# Side-chain substitutions in a minibinder against a Burkholderiales monooxygenase

A lone histidine, set in a helix between a proline and a phenylalanine, distinguished the binding site on the target, an antibiotic biosynthesis monooxygenase from Burkholderiales. A script made substitutions in a 70-residue minibinder against this site, each time starting from the best design so far, the current lead. All structures and outcomes were computational predictions, untested by experiment.

Target sequence: MQALVVEFRIYAPHIDAFAKAIVENARASREGEPGCRQFDVCRDPSDPSVFFLYELYDDEAAVQAHLQSPHFLQMNAATEDWVSAKTVWRRERIAP

Starting binder: HQSYRLSAAEAQEFFQRLRRFVRRVMRRILRRNGISSLDTSNPLVRRYLRILRLIQRMQQRYYRENGFQQ

Predicted starting complex, target first:
């Protein structure tokens, strides 16, 4: 399985709108993508501008299906300018 | 000599600028046509999504060919 570990830092005026958009994107992925096994959205309890995602996909093809999905493309286009920093690591999950 | 290879950060910025340009143009077109919802039942919204998908595919191809992650 492929894990994507994502951290976002969001400009202050956009934090609440980003949270709504990323939560809806997570729901759309879990419900609409056969290859999406898990999609957690977390916030830093001490810094409301920082979000952490744990995403789990069957394989590389499932990751690419996510990145090309209508819900991802729409969310990314709406939110990309609100992001001051983004880090993504791709890892193979060898055990739960 | 010239370097044609962008760093990972430079490539991310390039594709972000390209998406920003496309978004600016398409938002104007959608607004002129009275479209405020990005409902995929609308043909203009589907065209916008197709362009965004093409850009995403180009970015992922570039990352793959250059060993980048993202």

Initially, the binder's first helix presented Gln16, Arg19, Arg20 and Arg23 to target Ala77, Glu80 and Asp81. Its second helix lay against target residues from Gln64 to Ala77, and its tail reached target Val88 and Arg90.

## 1. Serine 37 to glutamate

The model estimated that changing serine 37 to glutamate boosted binding. In the loop between the binder's helices, serine had made no stable target contact, whereas glutamate hydrogen-bonded through its backbone to target Gln74, suggesting a better-placed loop. Binder Arg23 exchanged its polar contacts with target Ala77 and Asp81 for packing against Ala78. This design became the current lead.

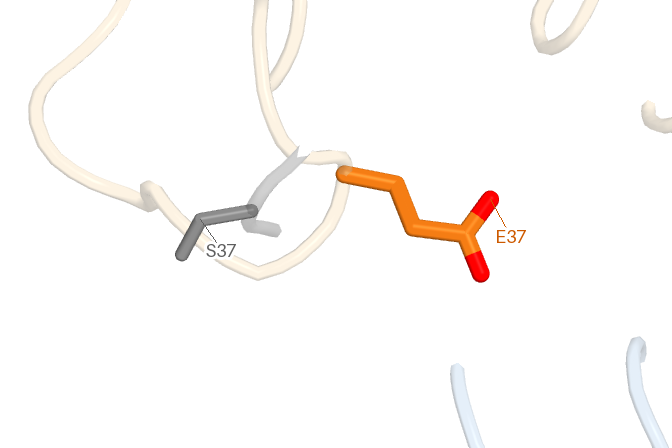
Serine 37 to glutamate, with the old binder laid onto the new pose, the old side chain gray and the new orange; target residues, blue elsewhere, were too distant to draw. Each close-up shows one of several predicted models, with close polar atoms joined by dashes; the description keeps to bonds found in a majority of the models.

## 2. Arginine 53 to histidine

The binder bearing arginine 53 to histidine was predicted to underperform the current lead. Both second-helix residues rested against target Gln68 and Leu73, but histidine hydrogen-bonded to the Gln68 side chain where arginine had reached its backbone. Binder Gln16 also lost a hydrogen bond to target Glu80, and new polar contacts elsewhere apparently did not compensate. Arginine was retained.

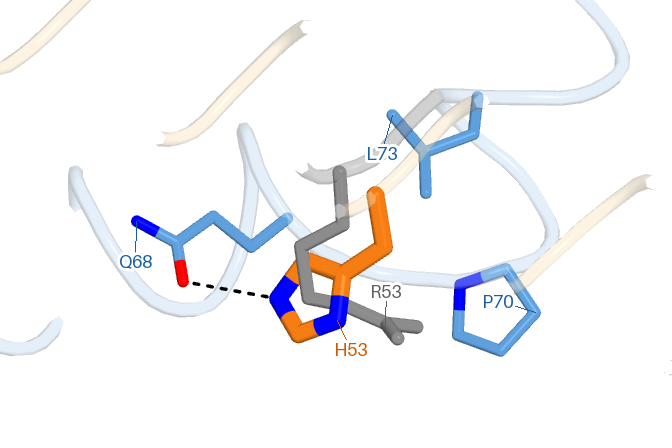
Arginine 53 to histidine, beside target Gln68, Pro70 and Leu73.

## 3. Leucine 49 to glutamine

Leucine 49 to glutamine amounted to a large downgrade in predicted binding. From the second helix, leucine had touched target Pro70 and Gln74. Glutamine reached only Pro70, and the bond from binder Glu37 to Gln74 disappeared. A polar amide was probably a poor partner for the nonpolar proline ring, and leucine stayed.

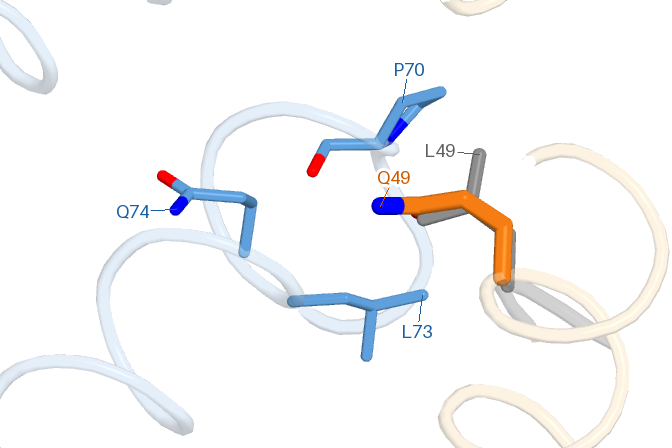
Leucine 49 to glutamine, with target Pro70, Leu73 and Gln74.

## 4. Threonine 40 to phenylalanine

Once threonine 40 was changed to phenylalanine, the modelled interaction was strengthened. This loop threonine had only grazed target Pro70 and Gln74, while phenylalanine packed against both and against His71, its broad ring plausibly covering surface beyond threonine's reach. Binder Leu38 took over from Leu49 against target Gln74, although the backbone bond from binder Glu37 was lost. The substitution was carried forward.

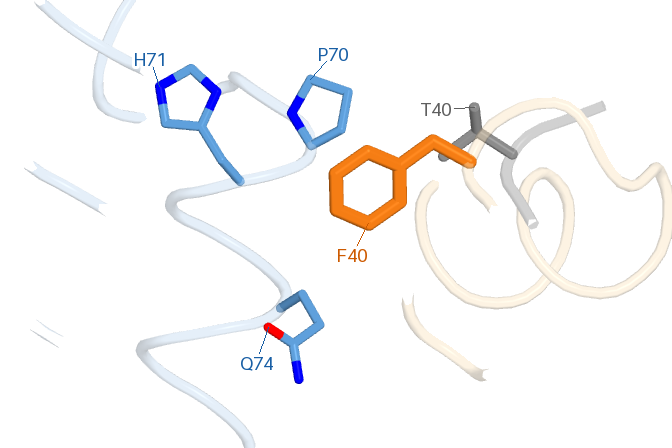
Threonine 40 to phenylalanine, with target Pro70, His71 and Gln74.

## 5. Glutamate 37 to tyrosine

By the model's estimate, glutamate 37 to tyrosine greatly diminished binding. In the current lead, the glutamate side chain hydrogen-bonded to target Gln74; tyrosine instead leaned on that residue and bonded through its own backbone. Its bulk may have disturbed the loop, since binder Leu38 left Gln74 and binder Phe40 left target His71. Glutamate was kept.

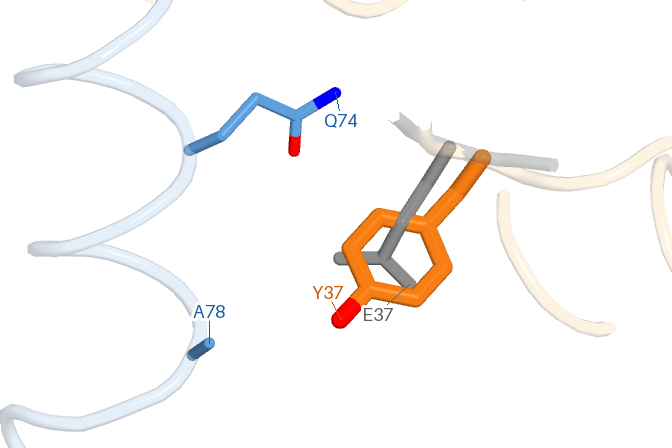
Glutamate 37 to tyrosine, near target Gln74 and Ala78.

## 6. Arginine 19 to isoleucine

The design carrying arginine 19 to isoleucine fell far below the current lead in predicted binding and was discarded. This first-helix arginine had formed a salt bridge with target Glu80, which a short, uncharged side chain cannot supply. The variant could not be placed reliably on the target, leaving its contacts unknown.

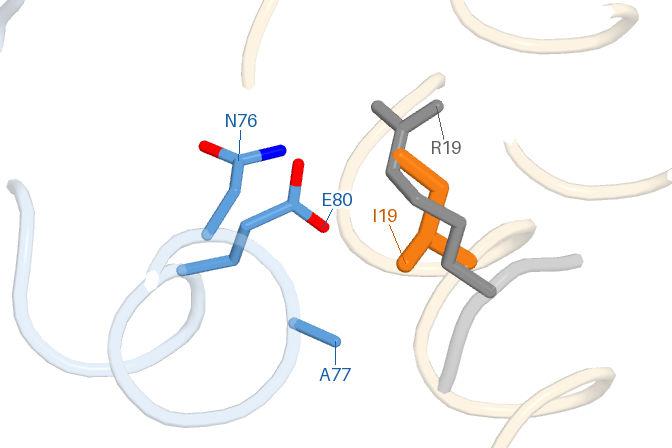
Arginine 19 to isoleucine, with target Asn76, Ala77 and Glu80.

## 7. Arginine 19 to methionine

Arginine 19 to methionine represented a severe downgrade in computed binding, and no trustworthy arrangement of the complex emerged. Methionine is long and flexible but neutral, suggesting that reach alone could not replace the charge facing target Glu80. Arginine remained.

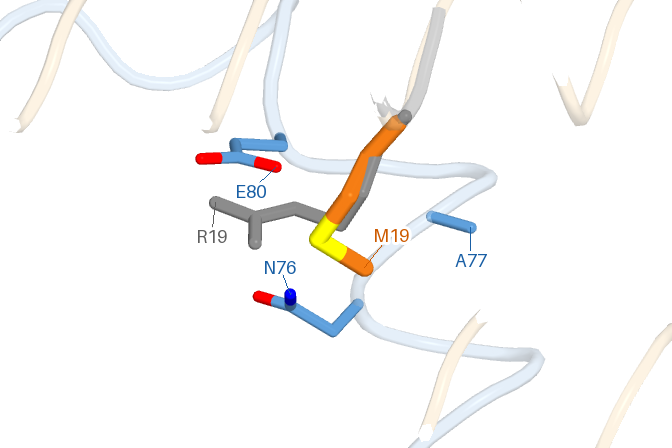
Arginine 19 to methionine, laid onto the earlier design's pose near target Asn76, Ala77 and Glu80.

## 8. Glutamate 13 to arginine, phenylalanine 21 to isoleucine and arginine 64 to glutamate

Once glutamate 13 to arginine, phenylalanine 21 to isoleucine and arginine 64 to glutamate were introduced together, the predicted interaction grew stronger. The first two lay in the first helix and the third in the second, and none held a stable target contact before or after. The contacts did not explain the gain, nor could any one substitution be credited. All three entered the current lead.

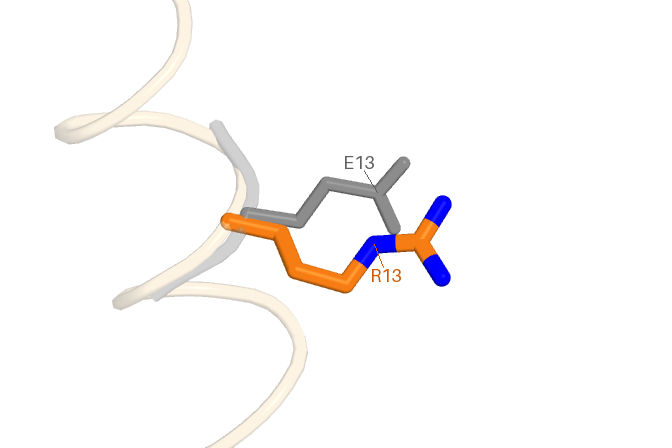
Glutamate 13 to arginine, with no target residue near enough to draw.

## 9. Leucine 52 to alanine

The model indicated that leucine 52 to alanine sharply reduced binding. Leucine had spanned target Leu73 and Ala77 from the second helix, but alanine met only Leu73, from which binder Gln56 also withdrew. The methyl group probably left this hydrophobic patch underfilled, even with binder Leu49 now touching Leu73. The substitution was dropped.

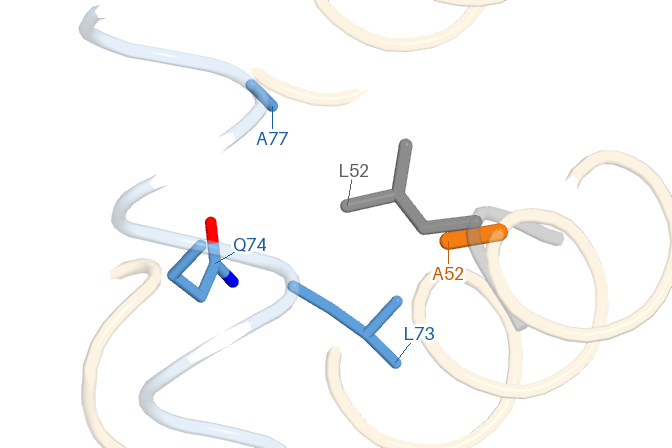
Leucine 52 to alanine, facing target Leu73, Gln74 and Ala77.

## 10. Phenylalanine 40 to tyrosine

The binder bearing phenylalanine 40 to tyrosine was predicted to perform like the current lead. Tyrosine preserved the ring's packing against target Pro70, His71 and Gln74, although binder Glu37 lost its hydrogen bond to Gln74. The added hydroxyl brought no evident benefit, and phenylalanine stayed.

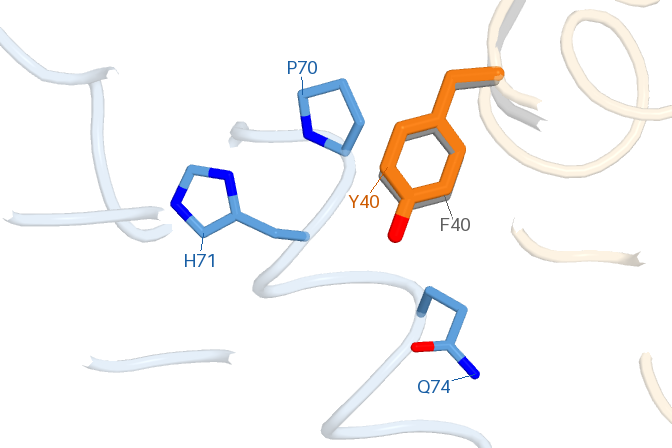
Phenylalanine 40 to tyrosine, with target Pro70, His71 and Gln74.

## 11. Phenylalanine 40 to asparagine

Phenylalanine 40 to asparagine was a major downgrade in modelled binding and was rejected. Asparagine hydrogen-bonded to target Gln74 but gave up the packing against Pro70, His71 and Gln74, and binder Leu38 lost its contact too. The polar bond seemed a poor exchange for the ring's broad surface.

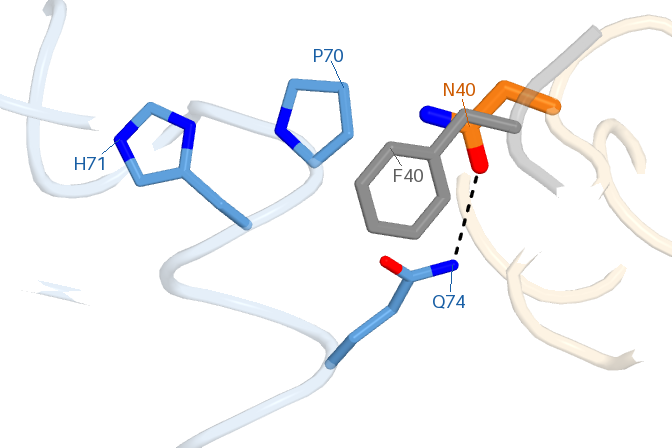
Phenylalanine 40 to asparagine, beside target Pro70, His71 and Gln74.

## 12. Arginine 23 to glutamate

Once arginine 23 was changed to glutamate, the predicted interaction was badly undermined. Arginine had lain against target Ala77 and Ala78 from the first helix. A negative charge here might be repelled by target Glu80 and Asp81, although the variant's placement was too uncertain to confirm this. Arginine was retained.

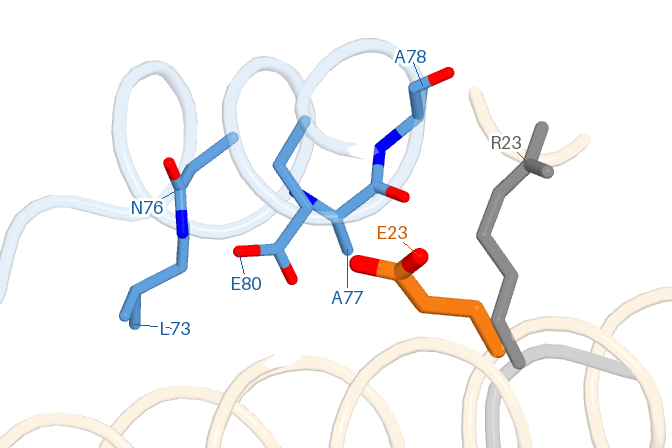
Arginine 23 to glutamate, laid onto the earlier design's pose near target Ala77, Ala78 and Glu80.

## 13. Arginine 19 to methionine

The model estimated that arginine 19 to methionine, now applied to the updated lead, greatly diminished binding. Arginine had both packed against target Glu80 and formed a salt bridge with it, whereas methionine again yielded no dependable binding mode. The need for charge apparently persisted, and the lead was unchanged.

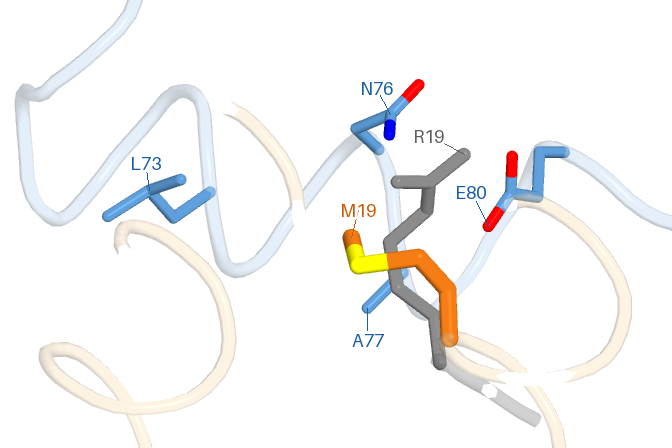
Arginine 19 to methionine, superimposed on the earlier design's pose with target Leu73, Asn76, Ala77 and Glu80.

## 14. Glutamine 60 to methionine

The variant with glutamine 60 to methionine roughly matched the current lead in predicted binding and was not adopted. This second-helix glutamine had hydrogen-bonded to target Gln64, while methionine merely brushed Gln64 and Gln68. Either that bond contributed little, or new packing between binder Arg20 and target Asp81 offset its loss.

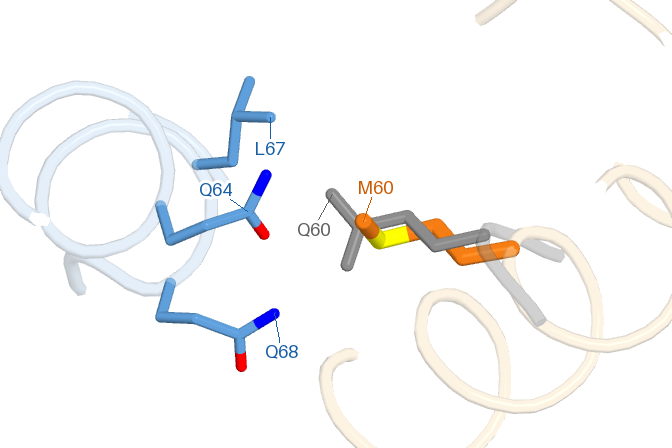
Glutamine 60 to methionine, with target Gln64, Leu67 and Gln68.

## 15. Phenylalanine 40 to leucine

Phenylalanine 40 to leucine counted as a steep downgrade in expected binding. Leucine kept contact with target Pro70 but not His71 or Gln74, and binder Leu38 also parted from Gln74. Hydrophobicity alone therefore appeared insufficient without the size and flatness of a ring. Phenylalanine was kept.

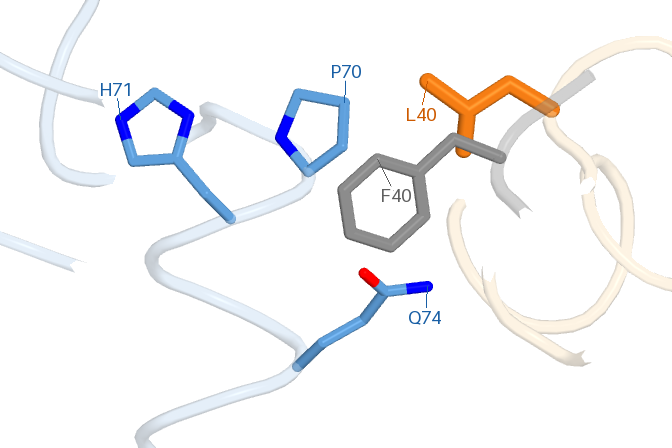
Phenylalanine 40 to leucine, near target Pro70, His71 and Gln74.

## 16. Phenylalanine 40 to glutamate

With phenylalanine 40 changed to glutamate, the computed interaction was greatly weakened. Of the ring's target partners, glutamate retained only Pro70, and binder Glu37 lost its hydrogen bond to target Gln74. A carboxylate presumably could not reproduce the aromatic packing, and the variant was set aside.

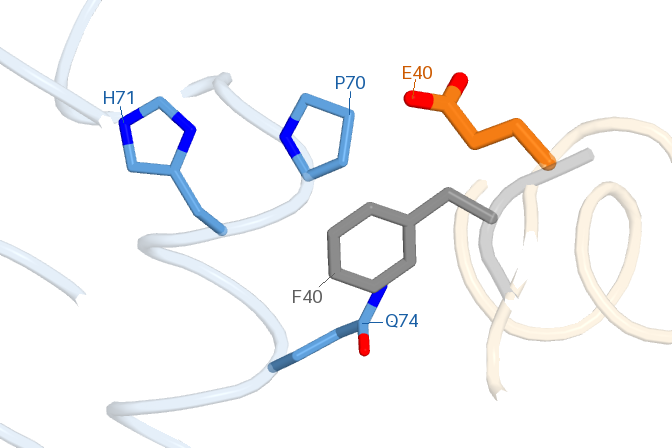
Phenylalanine 40 to glutamate, with target Pro70, His71 and Gln74.

## 17. Tyrosine 48 to histidine

According to the model, tyrosine 48 to histidine diminished binding. Tyrosine, in the second helix, had made only glancing contact with target Ala77, and histidine made no lasting contact. So small a difference did not readily explain the result. Tyrosine remained.

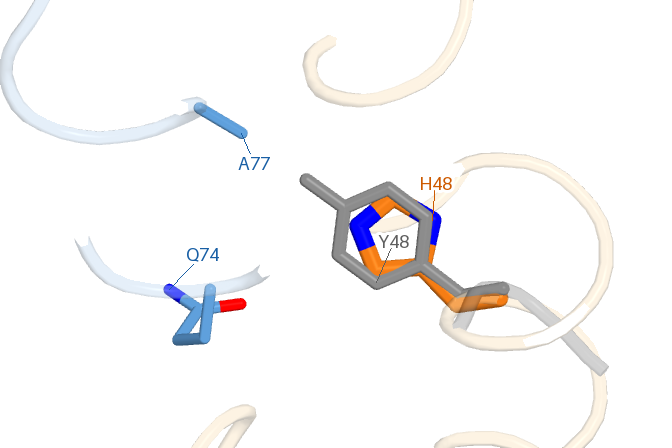
Tyrosine 48 to histidine, near target Gln74 and Ala77.

## 18. Glutamine 16 to arginine, leucine 18 to methionine and phenylalanine 40 to tyrosine

The binder bearing glutamine 16 to arginine, leucine 18 to methionine and phenylalanine 40 to tyrosine was predicted to underperform the current lead by a wide margin. In the first helix, Arg16 still touched target Glu80 but lacked glutamine's hydrogen bonds to the Glu80 backbone and Asp81, while position 18 had no stable target contact in either form. Binder Tyr40 kept the ring contacts and had been neutral alone, which pointed toward the helix substitutions without isolating either. None was retained.

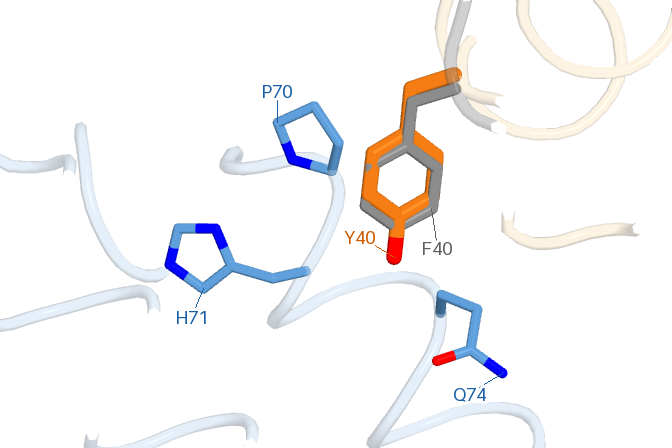
Phenylalanine 40 to tyrosine in the triple variant, with target Pro70, His71 and Gln74.

## What the predictions favored

The best design was that of round 8, with far better predicted binding than the start and a confidently modelled interface. It combined serine 37 to glutamate and threonine 40 to phenylalanine with glutamate 13 to arginine, phenylalanine 21 to isoleucine and arginine 64 to glutamate.

Final binder: HQSYRLSAAEAQRFFQRLRRIVRRVMRRILRRNGISELDFSNPLVRRYLRILRLIQRMQQRYYEENGFQQ

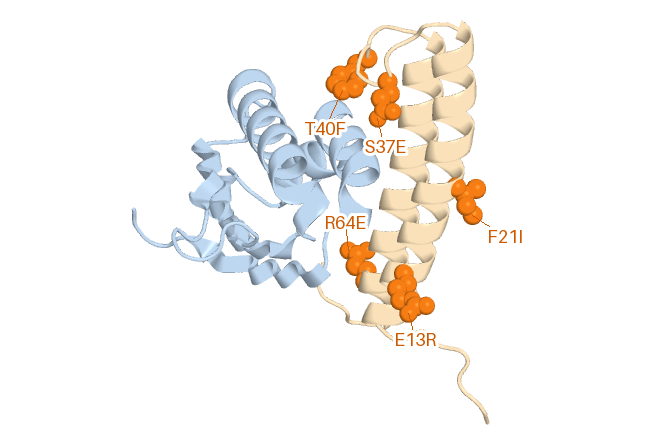
The final complex, with the target pale blue, the binder pale orange and side chains differing from the start as orange spheres.

Opposite target Ala77 to Asp81, the predictions favored arginine at binder positions 19 and 23, accompanied by hydrogen bonds from Gln16 and a salt bridge from Arg20. Over target Pro70, His71 and Gln74, they favored phenylalanine or tyrosine at binder position 40, with glutamate at 37. Along target Gln68, Pro70, Leu73 and Ala77, they favored hydrophobic leucines at binder positions 49 and 52 and an arginine at 53 able to reach the target backbone. Tyrosine was preferred to histidine at binder position 48, while position 60 tolerated methionine.

The binder changes to avoid, on these predictions, were removing the charge at 19, reversing it at 23, placing a bulky ring at 37 or a nonaromatic residue at 40, making 49 polar, and shortening 52 or 53.